The starting design was a nanobody of 119 residues, modelled against a NADAR domain-containing protein from Dictyostelia. It lay across the target's short strands and the neighboring loops and helices, making contact through its framework as well as all three CDR loops. Every structure and every change in binding described here came from computation, not from experiment.

Target sequence: MSDDEHVINFYRPNEIPYGPFSNFSRHTVFYNNVLAKTSEHIFQAMKFEGTQHFNDVLNTKTPGDSAKMGRDRKRPLRKDWEGVKDELMYEICLAKFSQHKDIQKILLETGDATLVEHTGNDSYWGDGGDGSGRNQLGKTLMRVRETIKNNIKN

Starting nanobody: EVQLVESGGGLVQPGRSLTLSCAASGFAFGGKQMGWYRQAPGKQRELVAAIRGDETGPADSVKGRFTISRDNAKNSIYLQMNSLRPEDTALYYCARMGGGVGSGGRNVWGQGTQVTVSS

The predicted pose of the binder on its target:
């Protein structure tokens, strides 16, 4: 009998096989009628939906640049950002993993494992490095995994 | 004033290839997000592939078989369709895609070009 509480850590986009779980991975995402270079680009751009800043973020060269621009408070956030950000991350990741069958397969093959963005750099989306963080990205990816499983069964 | 004119459709046998073209006018073309959509009888219009700048995104159903490209000098986009199947039979539309600020959120459509894949 196998009794395993399986945990899969991910963080850097170039790690194999789980690099694609990173929002920095080089996977285009079509979301909300917009083609984005990465899920990070569109997530950061959605902070500024309805303004020119949306296009500026979306058009950055790298996901790191999009994240830097999204953190810069000289650009006013949409007023409802804190209330919508988790659902937006879910919708964007669902689009990403629905639109790329190779990484969809990787995600589904994790079965029921707990997915953890393992990093000391982020306690909201990641685990804070020591497990104290919310791991909201890991939770989001596990939710996406279940949605895709259910869509395939139906 | 914005015009999108598709061409290149026709009747082809399964397994063959076609190239669709869309000539655009009436707007500043370079870098704009464009796409190909299709609508089969009794079905909703669906995205086939999008391009924004140099980034392309084919729909999963056609990935590996269809390729979108653009030629900014000719104000045109193309859809290379390989390994055609009967289920690819549809009216294919070129679109200047909405989204982002200033677009109004609406796609602008061409009149479409028919592709029929049949024995």
């Amino acid at each position: 009998m196998s009794d395993d509480e399986h945990v899969i850590n991910f963080y850097r986009p170039n790690e194999i096989p789980y690099g694609p779980f990173s929002n920095f991975s080089r996977h285009t995402v079509f979301y909300n009628n917009v083609l984005a270079k990465t899920s990070e680009h569109i997530f950061q751009a959605m902070k500024f939906e309805g303004t020119q800043h949306f296009n500026d973020v979306l058009n950055t060269k790298t996901p790191g640049d999009s994240a830097k621009m999204g953190r810069d408070r000289k650009r006013p956030l949409r007023k409802d950002w804190e209330g919508v950000k988790d659902e937006l991350m879910y919708e964007i990741c669902l689009a990403k993993f629905s639109q790329h069958k190779d990484i969809q397969k990787i995600l589904l093959e994790t079965g029921d494992a707990t997915l953890v963005e393992h990093t000391g750099n982020d306690s909201y989306w990641g685990d804070g490095g020591d497990g104290s963080g919310r791991n909201q990205l890991g939770k989001t990816l596990m939710r996406v995994r279940e949605t895709i499983k259910n869509n395939i069964k139906n | 004033e914005v015009q999108l004119v598709e061409s290149g459709g026709g009747l082809v046998q399964p397994g063959r290839s076609l190239t669709l073209s869309c000539a655009a006018s009436g707007f500043a073309f370079g870098g704009k997000q464009m796409g190909w959509y299709r609508q089969a009888p009794g079905k909703q219009r669906e995205l086939v592939a999008a391009i924004r700048g140099d980034e392309t995104g084919p729909a999963d159903s056609v990935k590996g078989r269809f390729t979108i490209s653009r030629d900014n000098a000719k104000n045109s986009i193309y859809l290379q369709m390989n390994s055609l199947r009967p289920e690819d039979t549809a009216l294919y539309y070129c679109a200047r895609m909405g989204g982002g600020v200033g677009s109004g959120g609406r796609n602008v459509w061409g009149q479409g070009t028919q592709v029929t894949v049949s024995s």

Residues are numbered sequentially along each chain, not by an antibody scheme. At the center of the site, binder Gln33 and Arg52 hydrogen bonded to the target's backbone, while binder Tyr37, Gly98 and Asn107 bonded to target Asn33. Binder Leu47, Ala50 and Met97 gathered around target Phe30, and binder Asp60 formed a salt bridge with target Lys101. All mutations were made in the nanobody, each set on the best design so far, here called the working design.

## Mutant 1: A50D and G57P

In CDR2, Ala50 rested against target Phe30 and Leu35, while Gly57 only grazed target Thr28 and Leu35. The mutant ranked far lower than the starting design, which was kept. No reliable pose emerged. Burying a charge among hydrophobic side chains was probably costly, though the proline could also have strained the backbone.

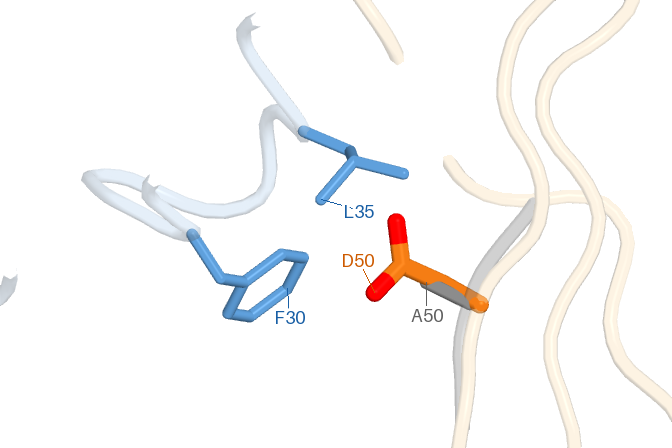
A50D is overlaid on the earlier pose near target Phe30 and Leu35, with the old side chain gray, the new one orange and target residues blue. Here and below, any dashes link polar atoms that lie close in one sampled model; the text goes by what most predictions agree on, which may be fewer bonds.

## Mutant 2: R52M and G98N

Arg52 in CDR2 hydrogen bonded to the target's Leu35 backbone and Asn59, and lay against its Leu35 and Leu58. The backbone of Gly98 in CDR3 bonded to target Asn33. Replacing both was computed to be strongly unfavorable, and the nanobody could not be placed with confidence. Methionine lacks arginine's hydrogen bond donors, a plausible cause, although G98N may have contributed.

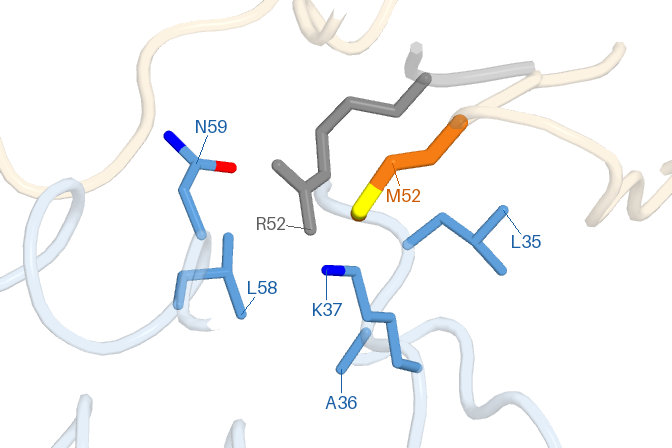
R52M is shown with target Leu35, Leu58 and Asn59.

## Mutant 3: G99M and V101T

Within CDR3, Gly99 brushed target Asn33 and Val34, and Val101 leaned on target Gly50, Thr51 and Gln52. This mutant ranked higher and became the working design. Its Met99 reached target Val34 and Leu58, while its Thr101 had no lasting partner. Binder Pro58 and Ala59 also settled against target Gln99 and His100, respectively. Covering a hydrophobic patch that glycine could not reach may have helped, but neither mutation was tested alone.

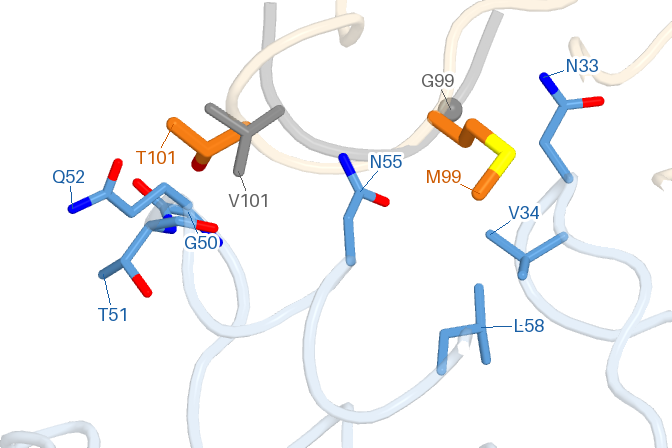
G99M and V101T appear with target Val34, Gly50, Thr51, Gln52 and Leu58.

## Mutant 4: A59T and N107D

Ala59 in CDR2 touched target His100, and Asn107 in CDR3 hydrogen bonded to target Asn33. The pair ranked far below the working design. Neither new residue held a contact, and other losses included the bond from binder Tyr37 to target Asn33 and the packing of binder Arg52 against target Leu35. Aspartate's charged side chain cannot donate a hydrogen bond as asparagine's can, so it may have unsettled the network around target Asn33.

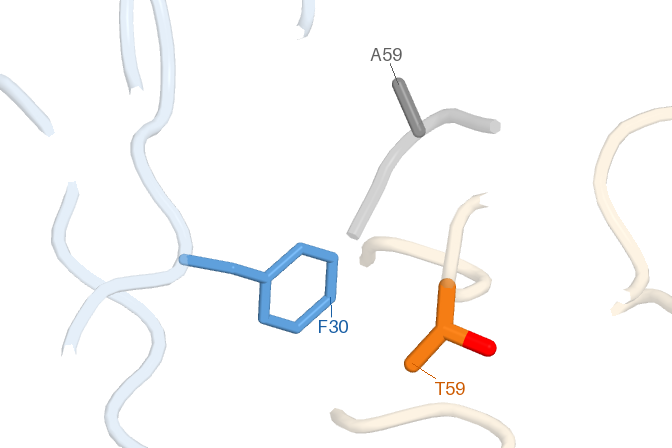
A59T is shown with target Phe30, the earlier binder overlaid on the new pose.

## Mutant 5: Q33F and S103H

Gln33 in CDR1 bonded to the backbone of target Asn33 and Leu35 and lay against Val34 between them. Ser103 in CDR3 had no regular contact. The computed effect was strongly unfavorable, with no trustworthy pose to inspect. Q33F seems the likelier cause, since a phenyl ring adds bulk and cannot reproduce an amide's hydrogen bonds.

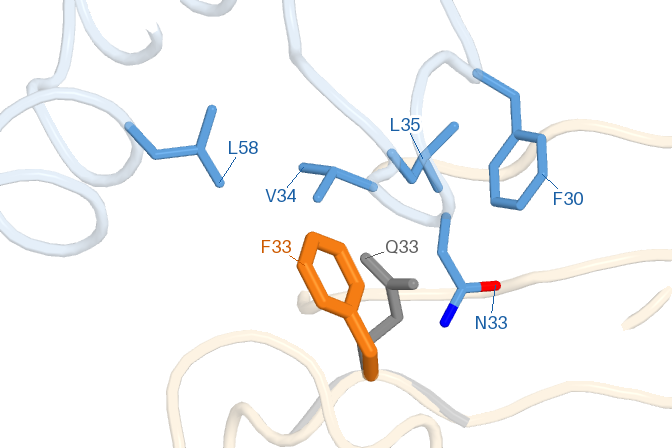
Q33F is overlaid on the earlier pose beside target Asn33, Val34 and Leu35.

## Mutant 6: I51Y and R52L

Binder Ile51 only skimmed target Leu35, whereas its neighbor Arg52 bonded to the target's Leu35 backbone and Asn59. This mutant ranked much lower. Binder Leu52 still met target Leu35, but Tyr51 beside it found no partner, the pose shifted, and binder Gln33 and Tyr37 lost their bonds to target Asn33. Hydrophobic contact alone at position 52 may have been too little to hold the nanobody in register.

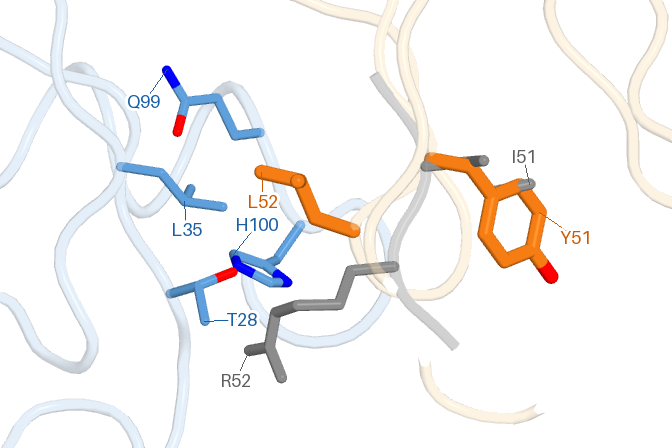
I51Y and R52L are drawn with target Thr28, Leu35, Gln99 and His100, the earlier binder overlaid on the new pose.

## Mutant 7: R52V and T101Y

Binder Arg52 spanned target Leu35, Leu58 and Asn59, while binder Thr101 had no steady contact. Together the mutations were computed to be highly unfavorable. The pose was too uncertain for contacts to explain this, but valine has neither arginine's reach nor its polar tip, and the large tyrosine may have added difficulties of its own.

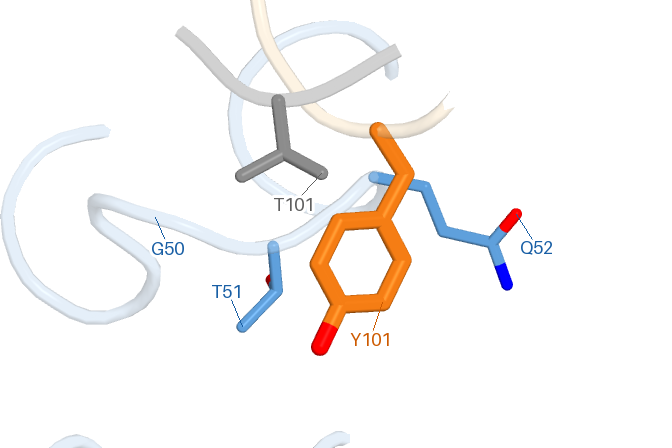
T101Y is shown with target Gly50, Thr51 and Gln52.

## Mutant 8: R52M and P58Q

In CDR2, Arg52 bonded to target Leu35 and Asn59, and Pro58 sat against target Phe30 and Gln99. The result ranked far lower, leaving mutant 3 as the working design. The nanobody took a different pose, its Met52 lying on target Leu35 and Lys37 and its Gln58 scarcely reaching target Phe30. Losing arginine's directional bonds may have let it move, though the proline's packing was lost too.

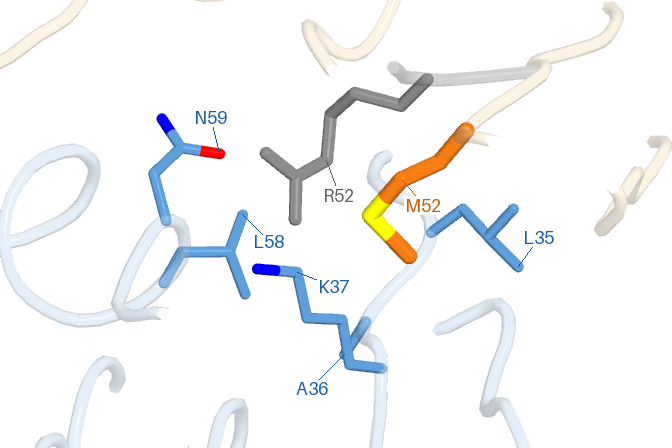
R52M appears with target Leu35, Lys37, Leu58 and Asn59.

## Mutant 9: E55L and P58Y

Glu55 in CDR2 lay against target Leu35 and Lys37, and binder Pro58 against target Phe30 and Gln99. The change was computed to be favorable, and both mutations joined the working design. Binder Leu55 covered target Leu35, Ala36 and Lys37, while binder Tyr58 made no consistent contact.

Elsewhere, binder Ala50 gained packing against target Leu35, and binder Lys63 a bond to the backbone of target Gln99, while binder Ala59 and Asp60 lost some packing. Leucine probably suited this largely nonpolar surface, which includes the lysine's hydrocarbon stem, better than glutamate had. Removing the proline might also have let the loop adjust.

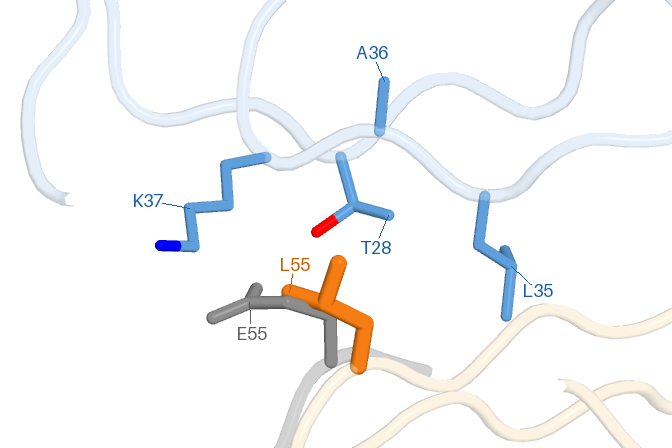
E55L is shown with target Thr28, Leu35, Ala36 and Lys37.

## Mutant 10: R52S and G98Y

Binder Arg52 still bonded to target Leu35 and Asn59, and the backbone of binder Gly98 to target Asn33. The mutant ranked lower than the new working design. Its Ser52 hardly reached target Leu35, and its Gln33 stopped packing there, but its Tyr98 kept the backbone bond. Serine's short reach is therefore the more apparent explanation.

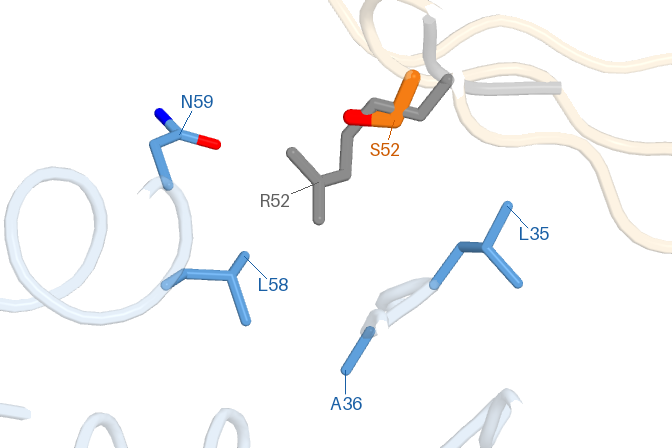
R52S is drawn with target Leu35, Ala36, Leu58 and Asn59.

## Mutant 11: Q33M and M99L

Binder Gln33 bonded to the backbone of target Asn33 and Leu35, and binder Met99 rested on target Val34. Changing the two gave a far lower rank. The new Met33 packed against target Val34 and Leu35 without hydrogen bonding, and binder Leu99 only grazed target Asn33 and Asn55. Binder Ala50 and Arg52 also lost their packing against target Leu35. As in mutant 5, the target's backbone probably lacked a polar partner, though the shorter, branched leucine may share the blame.

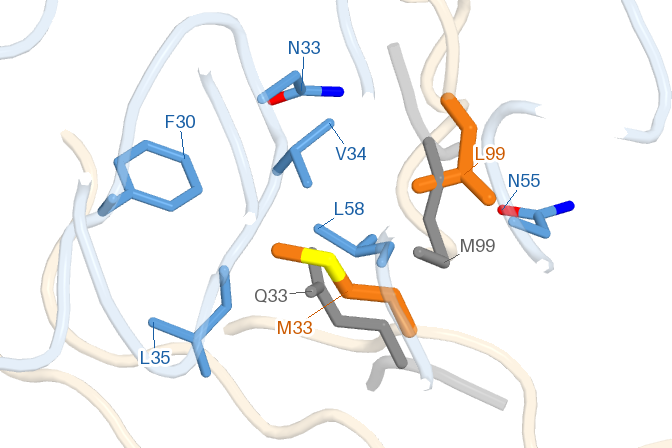
Q33M and M99L appear with target Asn33, Val34, Leu35 and Asn55.

## Mutant 12: M99P and G102K

In CDR3, Met99 touched target Val34, and Gly102 had no stable partner. The ranking was essentially unchanged, and the mutations were not carried forward. Binder Pro99 only brushed target Asn32 and Val34, but binder Lys102 bonded through its backbone to target Asn32 and lay against target Glu49. The new contacts may have offset the lost packing.

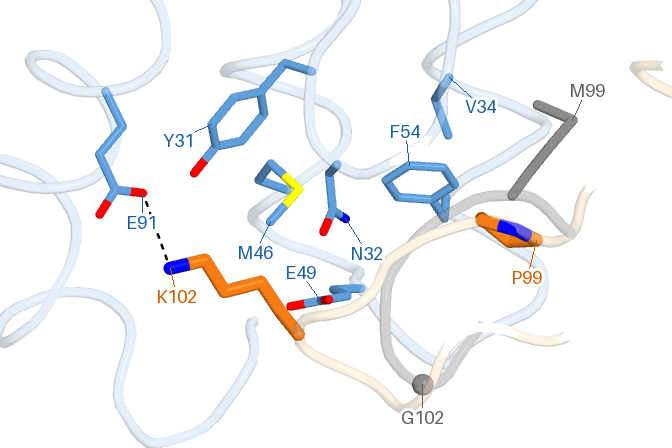
M99P and G102K are shown with target Asn32, Val34 and Glu49.

## Mutant 13: G100A and N107D

Gly100 in CDR3 lightly touched target Asn32, Val34, Glu49 and Phe54, while binder Asn107 bonded to target Asn33. This combination was computed to be strongly unfavorable. Binder Ala100 gained a bond between its backbone and that of target Gly50, but binder Asp107 had no steady contact, binder Gly98 lost its bond to target Asn33, and the packing around target Phe30 rearranged. The parallel with mutant 4 points toward N107D, though it was never isolated.

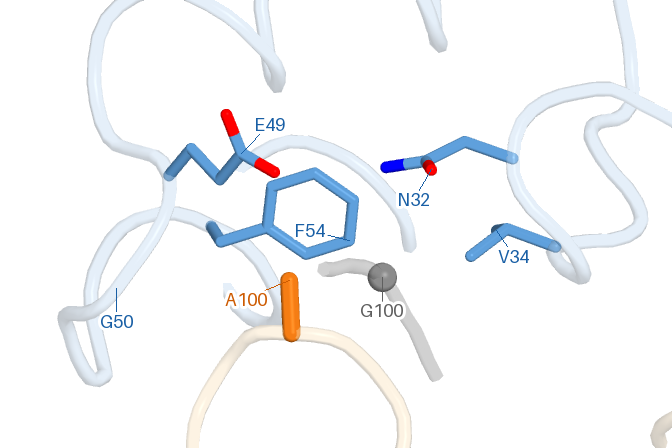
G100A is drawn with target Asn32, Val34, Glu49, Gly50 and Phe54.

## Mutant 14: R52A and S103G

Binder Arg52 held target Leu35 and Asn59, whereas binder Ser103 had no persistent contact. The mutant ranked far lower. Neither replacement engaged the target, and binder Gln33 lost its bond to the backbone of target Asn33. This suggests that the arginine also helped position neighboring parts of the interface.

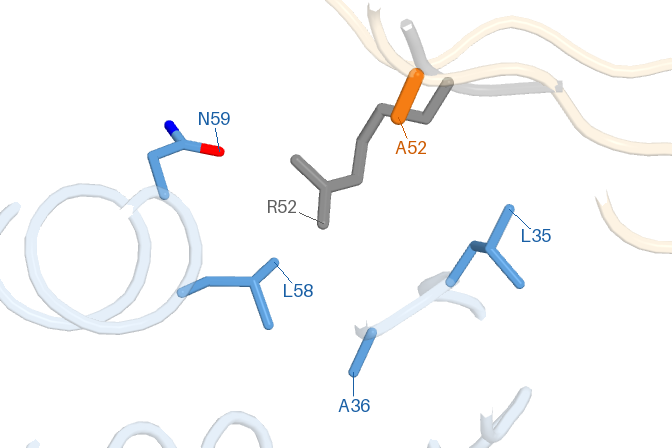
R52A appears with target Leu35, Ala36, Leu58 and Asn59.

## Mutant 15: L55V and T101V

Binder Leu55 covered target Leu35, Ala36 and Lys37. In this working design, binder Thr101 lay against target Glu49 and used its own backbone to bond to it. The pair was computed to be unfavorable and was dropped. Binder Val55 traded target Ala36 for Thr28, and binder Ala50 lost its packing against target Leu35. Binder Val101 touched target Asn32, Met46 and Glu49 but lacked the hydrogen bond. A poorer fit along the strand or that missing bond could account for the decline.

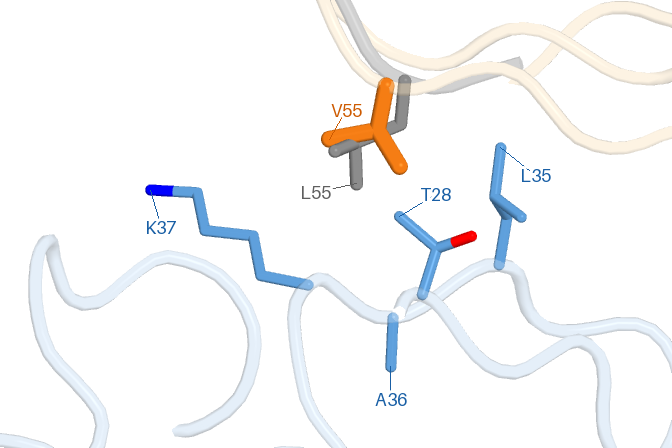
L55V is shown with target Thr28, Leu35, Ala36 and Lys37.

## The resulting design

The best design was mutant 9, carrying E55L, P58Y, G99M and V101T. It ranked far higher than the start, and its interface was predicted with confidence.

Final nanobody: EVQLVESGGGLVQPGRSLTLSCAASGFAFGGKQMGWYRQAPGKQRELVAAIRGDLTGYADSVKGRFTISRDNAKNSIYLQMNSLRPEDTALYYCARMGMGTGSGGRNVWGQGTQVTVSS

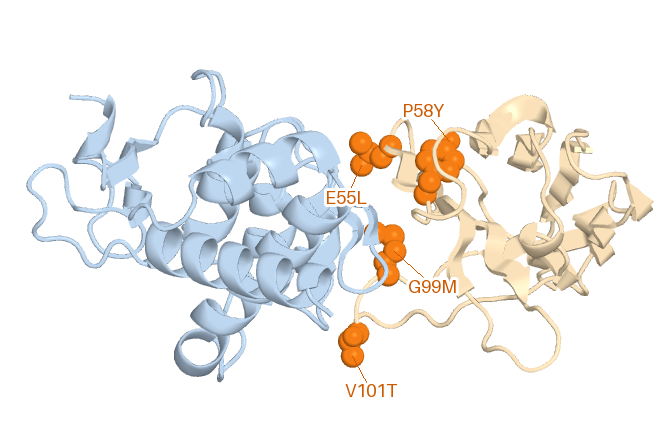
The whole final complex is shown with the target pale blue, the binder pale orange and the side chains that differ from the start as orange spheres.

The predictions favor a binder that meets the target's stretch from Asn33 to Lys37 with a polar core and hydrophobic packing around it. On the nanobody, that core is an amide at Gln33, the long hydrogen bond donor Arg52, and Tyr37, Asn107 and the Gly98 backbone, the last three directed at target Asn33. Nonpolar side chains suit the surroundings: binder Leu47 and Met97 on target Phe30, a small Ala50 and a larger Leu55 on target Leu35, and Met99 on target Val34. Binder Asp60 and Lys63 add polar contacts at the edge, and CDR3 positions 99 and 102 appear to allow some variation.

The predictions argue against replacing binder Arg52 with a short or hydrophobic residue, making binder Gln33 nonpolar, or putting aspartate at binder position 50 or 107. Because the mutations came in pairs, these preferences are inferences, best supported where different mutants agreed, as they did for Arg52.